The target is a (2Fe-2S)-binding protein from an unclassified member of the Actinomycetota, and the sequence used here may be just one domain of it. The site is mostly loops and strands, with an acidic stretch beside a patch of small hydrophobic residues and cysteines.

Target: MAFVTVGKAEDAPPEGELARFELNGTAIAVANVGGGLHGIADACTHAQCSLSEGDLDGTHVVCACHVGTFDVLTGEVVAAPPRTPASVYAVRIEGDDLQVEM

Starting antibody Fv: VH: DVQLQESGPSLVKPSQTLSLTCSVTGDSTTKKFISWIRKFPGNRLEYMGYVAYSGDTDYNPSLKSRISITRDTSKNQYYLDLNSVTTEDTATYYCANAMLKYWGQGTLVTVSA VL: DIVLTQSPATLSVTPGNSVSLSCRASQSVERYVHWYQQKSHESPRLLIKFNHRPISGIPSRFSGSGSGTDFTLSINSVETEDFGMYFCQQETEYGSTFGGGTKLEIK

Predicted complex (target, then binder):
Amino acid sequence: MAFVTVGKAEDAPPEGELARFELNGTAIAVANVGGGLHGIADACTHAQCSLSEGDLDGTHVVCACHVGTFDVLTGEVVAAPPRTPASVYAVRIEGDDLQVEM
Amino acid sequence: DVQLQESGPSLVKPSQTLSLTCSVTGDSTTKKFISWIRKFPGNRLEYMGYVAYSGDTDYNPSLKSRISITRDTSKNQYYLDLNSVTTEDTATYYCANAMLKYWGQGTLVTVSA
Amino acid sequence: DIVLTQSPATLSVTPGNSVSLSCRASQSVERYVHWYQQKSHESPRLLIKFNHRPISGIPSRFSGSGSGTDFTLSINSVETEDFGMYFCQQETEYGSTFGGGTKLEIK
């Protein structure tokens, strides 16, 4: 596994928000929790809705479709209807690059 | 910030199809989740349904036989079609983003002979 | 459908006093209740998400509380700009519904 650039550091989301990044057809939602960046698969495991368009409540992202909820730090399901954890990714800023470990 | 604006006819005859457009602009405009909500005379709000980023739709069961929410992502436009309207469909219609934080100004549609 | 019953329908208050607006759900909606303000000729304004989280720019005198089926929007020291309609909304995997609203008016 290695860190790969998926976007620009300036496009990182502000605290309490998420932003979407893509690499090779894979979409990743990057959440800013308390100043730390955390990656989670952007597709909700239930309805394939975009988690980056949802809302961040602490460490919990609430999917805009059907209000499924995940913990962005662990990928664990917090609330139905999803039943399968989402993949999580380490995120870092390296110079002008936003990078995700994949 | 996201900006939304509804457009379409202000007067529709009974039995016709009500068709409205939501135009979305701002820094997160592509592939947006859009909801439609209406407010009846007397201040009652009704959530009508949404179209998601994926193209999935979900409709209020009371409208499911008459409603269609569609989109053209190349134009950042989202469409509401409500078939077979009656005077009971007279309302102010709003489009809004996924979390209902950003709302359009609303457009009043009157259904009258 | 999950029915939200707001009470009272109208609440008259003198500015400076505090009020509580009730929203009761016909079945549990956990914390997925949101509160909106709507003044005449304006679009709804989101105040509180998930029963507790204030939206950026919303005065701190607004707060949400409750759980399950019983929810309350509290306004400490009502100001003249607060008069208008207040709606609760629930969102669950079974859909989204709004309450009938409470009109907050000057006494």
């Amino acid at each position: 596994m290695a860190f790969v650039t998926v976007g620009k550091a300036e496009d990182a989301p502000p605290e309490g928000e998420l932003a979407r990044f893509e690499l090779n057809g894979t979409a990743i939602a990057v959440a800013n929790v308390g100043g730390g960046l955390h990656g989670i698969a952007d597709a909700c495991t239930h309805a394939q809705c975009s988690l980056s368009e949802g809302d961040l409540d602490g460490t919990h992202v609430v999917c805009a479709c059907h209000v499924g909820t995940f913990d962005v730090l662990t990928g664990e399901v917090v609330a139905a209807p999803p039943r399968t954890p989402a993949s999580v990714y380490a995120v870092r800023i390296e110079g002008d690059d936003l990078q995700v470990e994949m | 910030d996201v900006q939304l604006q509804e457009s379409g006819p202000s007067l529709v005859k009974p039995s016709q199809t009500l068709s409205l457009t939501c135009s979305v602009t701002g820094d997160s405009t592509t592939k947006k989740f859009i909801s439609w909500i209406r407010k009846f005379p007397g201040n009652r709000l009704e959530y009508m349904g949404y179209v998601a980023y994926s193209g999935d739709t979900d409709y209020n069961p009371s409208l499911k036989s008459r409603i269609s929410i569609t989109r053209d992502t190349s134009k950042n436009q989202y469409y509401l079609d409500l078939n077979s309207v009656t005077t009971e469909d007279t309302a102010t219609y709003y489009c809004a983003n996924a979390m209902l934080k950003y709302w359009g100004q609303g457009t009043l549609v009157t259904v009258s002979a | 459908d999950i029915v939200l019953t707001q009470s009272p329908a109208t609440l008259s208050v003198t500015p400076g006093n505090s009020v509580s607006l009730s929203c009761r759900a016909s079945q549990s909606v956990e914390r997925y209740v949101h509160w909106y303000q709507q003044k005449s000729h304006e679009s709804p304004r989101l105040l509180i998400k998930f029963n507790h989280r204030p939206i950026s720019g919303i005065p701190s005198r607004f707060s949400g509380s409750g759980s399950g089926t019983d929810f309350t929007l509290s306004i400490n020291s009502v100001e003249t700009e607060d008069f208008g309609m207040y709606f609760c909304q629930q969102e669950t995997e079974y859909g989204s519904t709004f309450g009938g609203g409470t009109k907050l008016e000057i006494k």

Every structure and binding effect below comes from computation, with nothing measured. Binder residues are marked HC (heavy chain) or LC (light chain), and unmarked residues belong to the target. Numbering runs sequentially along each chain. Each trial is compared with the baseline, the best design so far.

At the start, HC M99 packs against G54, D55 and A64, and LC F50 against D55, D57 and V62, while HC D56 grazes A47 and LC E91 grazes V67. What is predicted for HC D56->F + HC M99->E + LC F50->L + LC E91->R? Decline, and a steep one. The model finds no convincing pose. A glutamate near D55 could be repelled, but this trial cannot separate the substitutions.

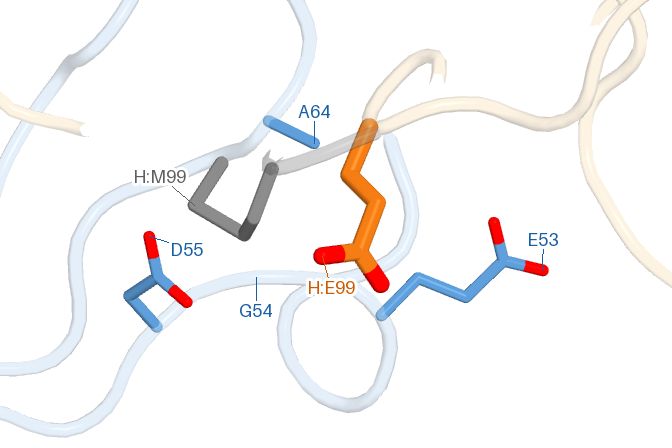
HC M99->E near target E53, G54, D55 and A64, with the old side chain gray, the new one orange and target residues blue. The close-ups each come from a single predicted structure, whose polar contacts are dashed; the text counts only contacts that most of the models share.

How does LC E91->Q fare alone, at that light contact with V67? It is predicted to fare better, and becomes the baseline. The glutamine brushes A64 and V67, and LC K49 now packs on D55, though HC Y50 loses a hydrogen bond to H66. Shedding a negative charge probably helps against this acidic site.

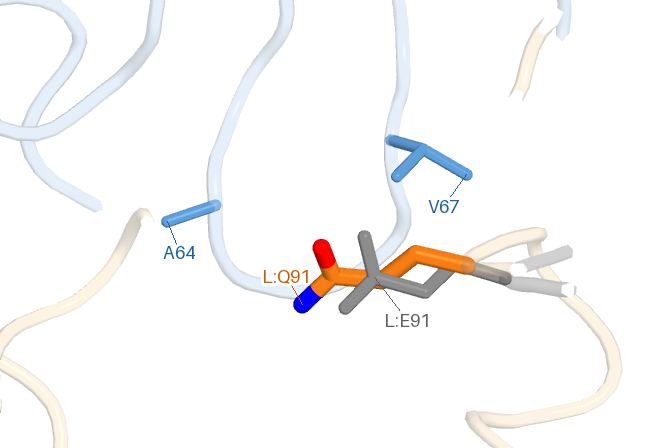
LC E91->Q beside target A64 and V67.

LC Y32 packs on V62 and hydrogen-bonds to T69, LC H52 hydrogen-bonds to D57, LC R53 forms a salt bridge with D55, and LC E93 skims the loops around V67 and P81. Does LC Y32->H + LC H52->S + LC R53->H + LC E93->G reduce binding? Yes, sharply in the prediction, with no reliable pose. Disturbing several polar contacts together may be the cause.

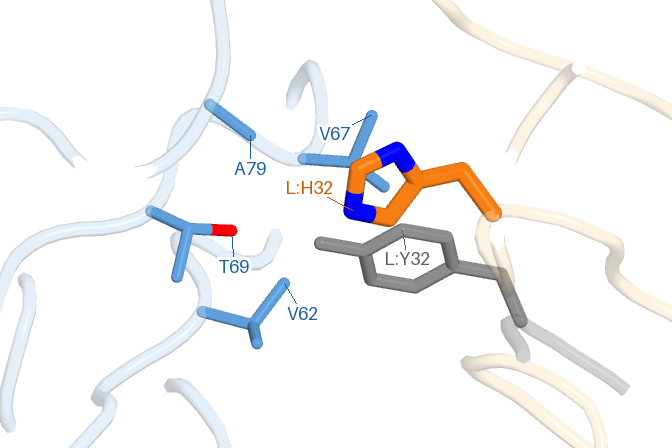
LC Y32->H with target V62, V67, T69 and A79.

Should we expect LC Q91->V, next to A64 and V67, to boost binding? No, expect a large decline. The valine packs on H66 and the pose shifts, drawing HC F33 and HC Y50 off C65 toward H66. This position seems to suit a longer side chain that is polar but neutral.

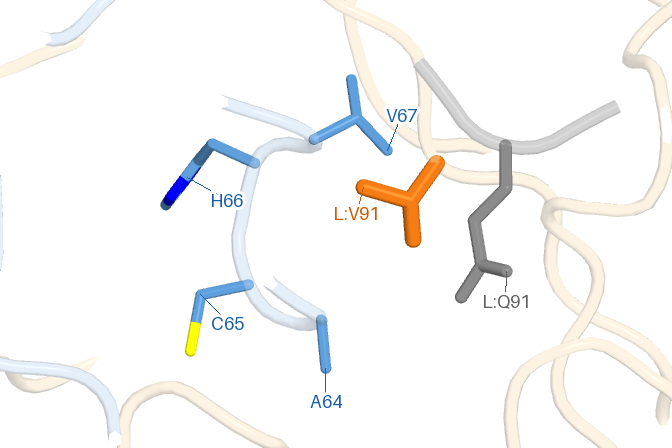
LC Q91->V among target A64, C65, H66 and V67.

LC T92 sits at the edge of H66 and V67. What would LC T92->I do to the strength of binding? Probably weaken it, the model says. The isoleucine only grazes V67. HC K32 gains a backbone hydrogen bond to E53, but LC Y32 loses its hold on V62 and T69, so the cost may be indirect.

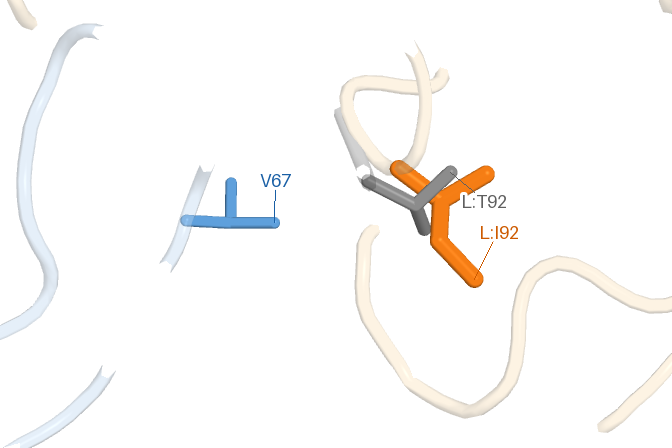
LC T92->I beside target V67.

The LC F50 ring lies across D55, D57 and V62. Does LC F50->L on its own tend to improve or spoil binding? It is predicted to spoil it badly, leaving no trustworthy pose. Leucine is hydrophobic too, but presumably cannot cover this surface as a flat ring does.

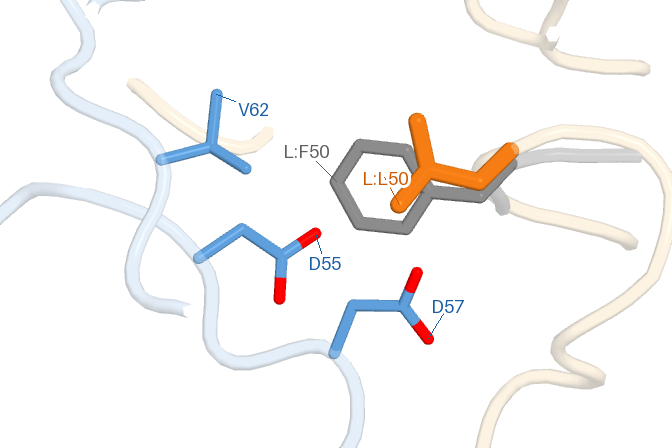
LC F50->L, overlaid on the baseline pose, with target D55, D57 and V62.

LC H52 hydrogen-bonds to D57. What verdict describes the computed effect of LC H52->N? Decline, by a wide margin. No dependable pose emerges. Asparagine can also donate a hydrogen bond, so the ring's reach or geometry may be what matters.

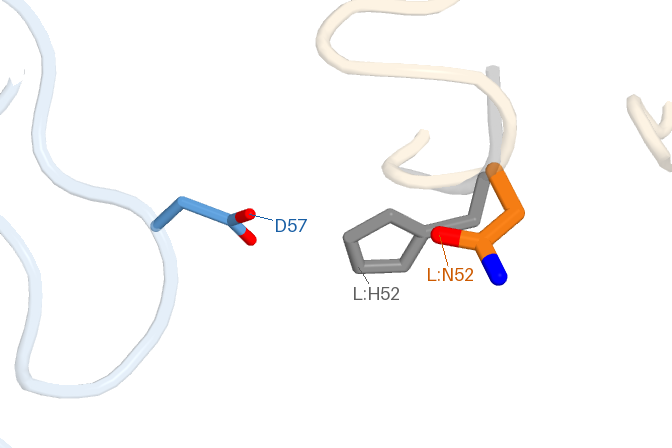
LC H52->N, overlaid on the baseline pose, with target D57.

LC R31 makes a salt bridge with D57 and a hydrogen bond to H60. How does LC R31->L compare with the baseline? It fares far worse in the model, which cannot place it with confidence. Leucine can make neither interaction, a likely reason for the drop.

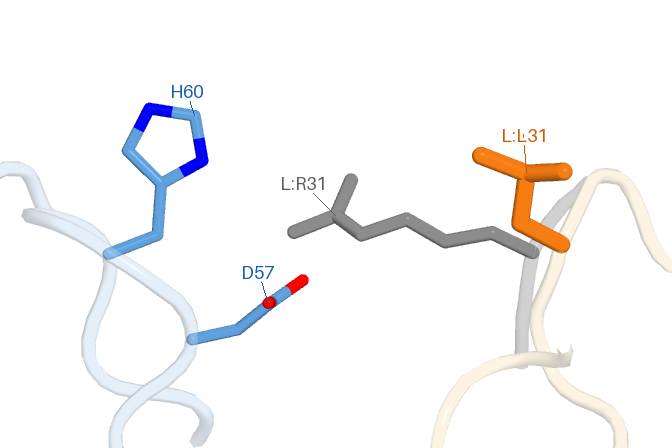
LC R31->L, overlaid on the baseline pose, with target D57 and H60.

LC E93 lightly touches H66, V67, A80 and P81. Does LC E93->Q reduce binding? No, predicted binding holds about level, and the baseline stays. The glutamine packs on P81. Charge seems to matter little here, away from the acidic stretch.

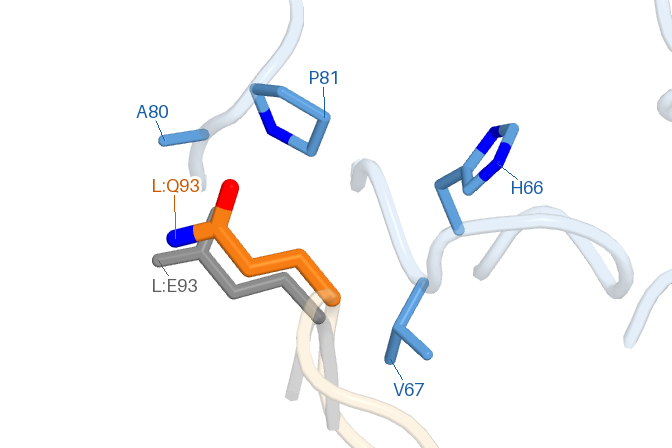
LC E93->Q near target H66, V67, A80 and P81.

HC Y53 packs on R20 and S50 and hydrogen-bonds to R20. Is HC Y53->D likely to boost binding? No, expect a heavy loss, with no credible pose. Aspartate could in principle pair with the arginine, but it probably lacks the reach and packing surface of tyrosine.

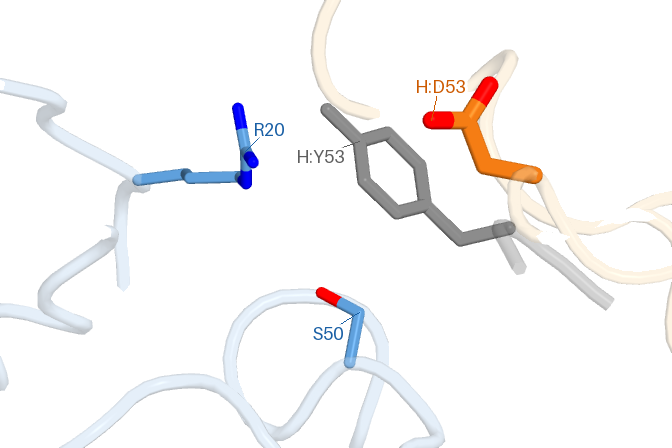
HC Y53->D, overlaid on the baseline pose, with target R20 and S50.

What might LC F50->N do to binding, replacing the ring over D55, D57 and V62? Probably weaken it, though the predicted loss is smaller than with leucine. The asparagine hydrogen-bonds to D55, and LC Q91 gains a hydrogen bond to the A64 backbone. A polar contact seems to repay only part of the lost packing.

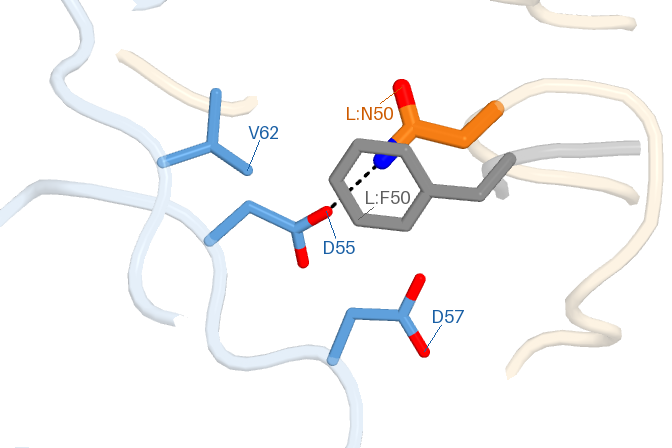
LC F50->N with target D55, D57 and V62.

HC Y50 rests against C65. Does HC Y50->T help or harm binding? It harms it severely in the prediction, and no firm pose remains. Threonine keeps a hydroxyl but is probably too short to reach the cysteine loop.

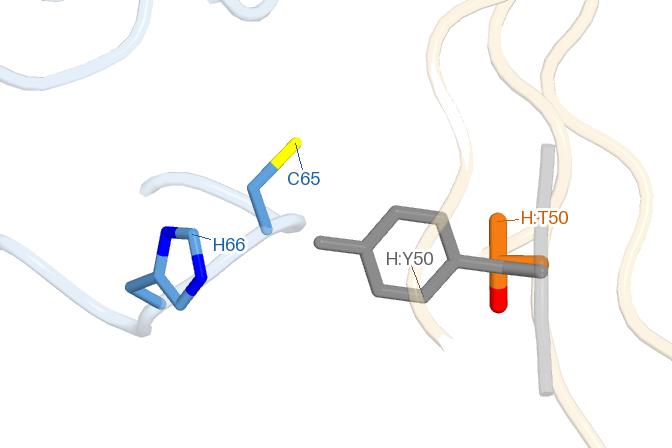
HC Y50->T, overlaid on the baseline pose, with target C65 and H66.

HC F33 packs on A64 and C65, HC Y50 on C65, HC K101 grazes E17, and LC K49 packs and forms a salt bridge with D55. What is expected of HC F33->K + HC Y50->I + HC K101->R + LC K49->Y? Decline, again a large one, without a convincing pose. Two rings over C65 and a charge pair go at once, so no single substitution can be blamed.

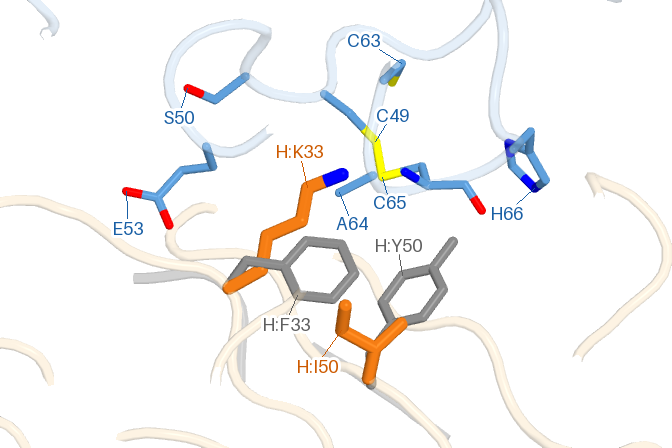
HC F33->K + HC Y50->I, overlaid on the baseline pose, near target C49, E53, A64, C65 and H66.

LC S96 has no steady contact with the target. How does LC S96->R fare? It is predicted to fare better, and is carried forward as the baseline. The arginine and LC Q91 both gain hydrogen bonds to the A64 backbone, while LC Y32 loses its bond to T69. The longer side chain apparently bridges a gap that serine cannot, and its charge may suit the acidic site.

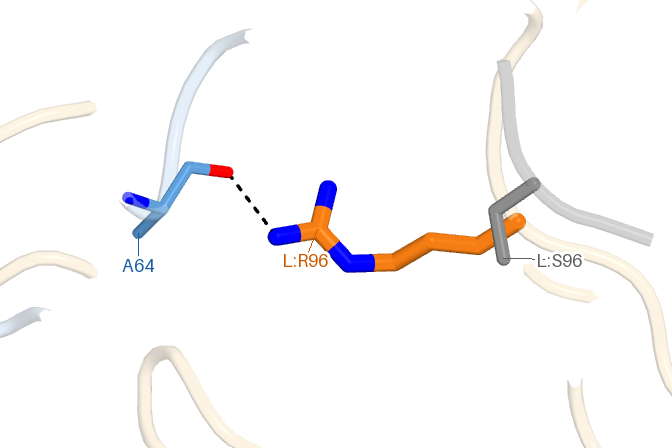
LC S96->R with target A64.

HC K31 just reaches E53. Does HC K31->F reduce binding? Yes, the computed drop is large. The ring also only grazes E53, LC F50 loses its packing on D57, and LC Y32 gains some on V67. These small changes do not explain so large a loss.

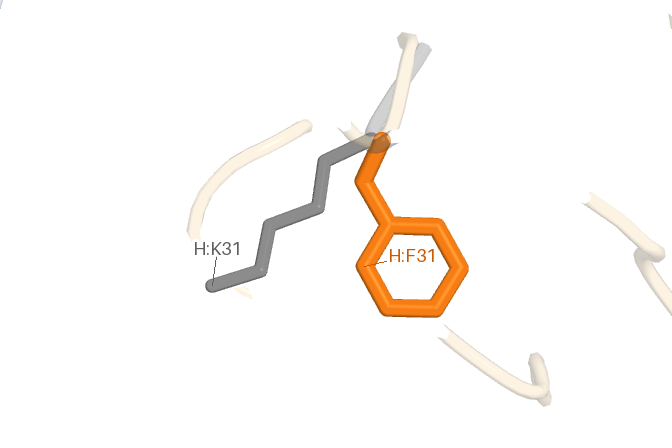
HC K31->F, with no target residue close enough to draw.

HC T29 has no steady contact, HC K31 grazes E53, and HC A98 packs on it. HC F33 packs on E53, A64 and C65, with a backbone hydrogen bond to E53. Should we expect HC T29->I + HC K31->F + HC F33->S + HC A98->L to boost binding? Yes, a boost is predicted, and this becomes the baseline. HC S33 keeps the backbone bond and adds another hydrogen bond to E53, HC L98 packs on A64, and HC F31 packs on R20. HC I29 still makes no steady contact. HC Y53 lets go of R20, and LC R53 takes over the D57 salt bridge from LC R31. The leucine may fill space vacated by the old ring, but the credit belongs to the group, especially as HC K31->F does so poorly alone.

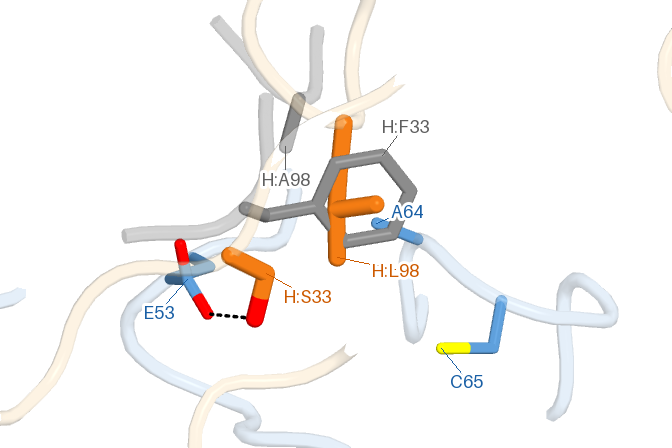
HC F33->S + HC A98->L with target E53, A64 and C65.

That design is the best overall, carrying LC E91->Q + LC S96->R + HC T29->I + HC K31->F + HC F33->S + HC A98->L. It is predicted to bind far better than the start, with moderate confidence in the modelled interface.

Final design: VH: DVQLQESGPSLVKPSQTLSLTCSVTGDSITFKSISWIRKFPGNRLEYMGYVAYSGDTDYNPSLKSRISITRDTSKNQYYLDLNSVTTEDTATYYCANLMLKYWGQGTLVTVSA VL: DIVLTQSPATLSVTPGNSVSLSCRASQSVERYVHWYQQKSHESPRLLIKFNHRPISGIPSRFSGSGSGTDFTLSINSVETEDFGMYFCQQQTEYGRTFGGGTKLEIK

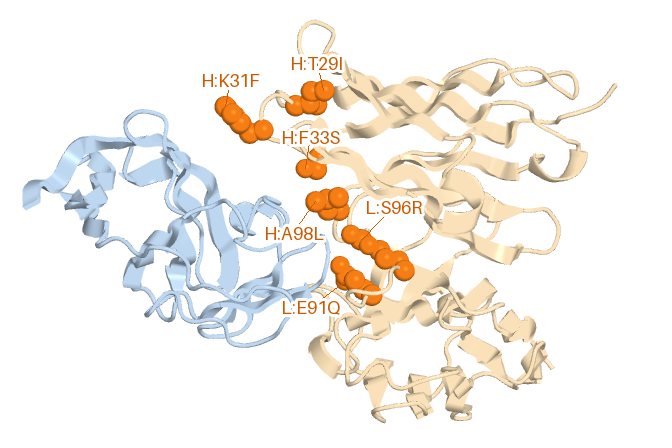
The final complex, with the target pale blue, the binder pale orange and side chains that differ from the start as orange spheres.

So what does this target want? The predictions favor positive partners for D55 and D57, supplied by LC K49 and LC R53, and aromatic rings at LC F50 over D55 and V62, HC Y50 over C49 and C65, and HC Y53 over S50. Around A64, they favor hydrogen-bond donors that reach its backbone, LC Q91 and LC R96, alongside hydrophobic packing from HC L98 and HC M99. A small polar HC S33 at E53 and an aromatic HC F31 at R20 are supported only as part of their group, while LC position 93 accepts glutamate or glutamine at P81.

The predictions argue against shrinking the rings at LC F50, HC Y50 and HC Y53, putting an acid or valine at LC position 91, or putting isoleucine at LC position 92. They also counsel keeping LC R31 and LC H52, since replacing either is costly in an earlier baseline, although neither is among the final design's main contacts.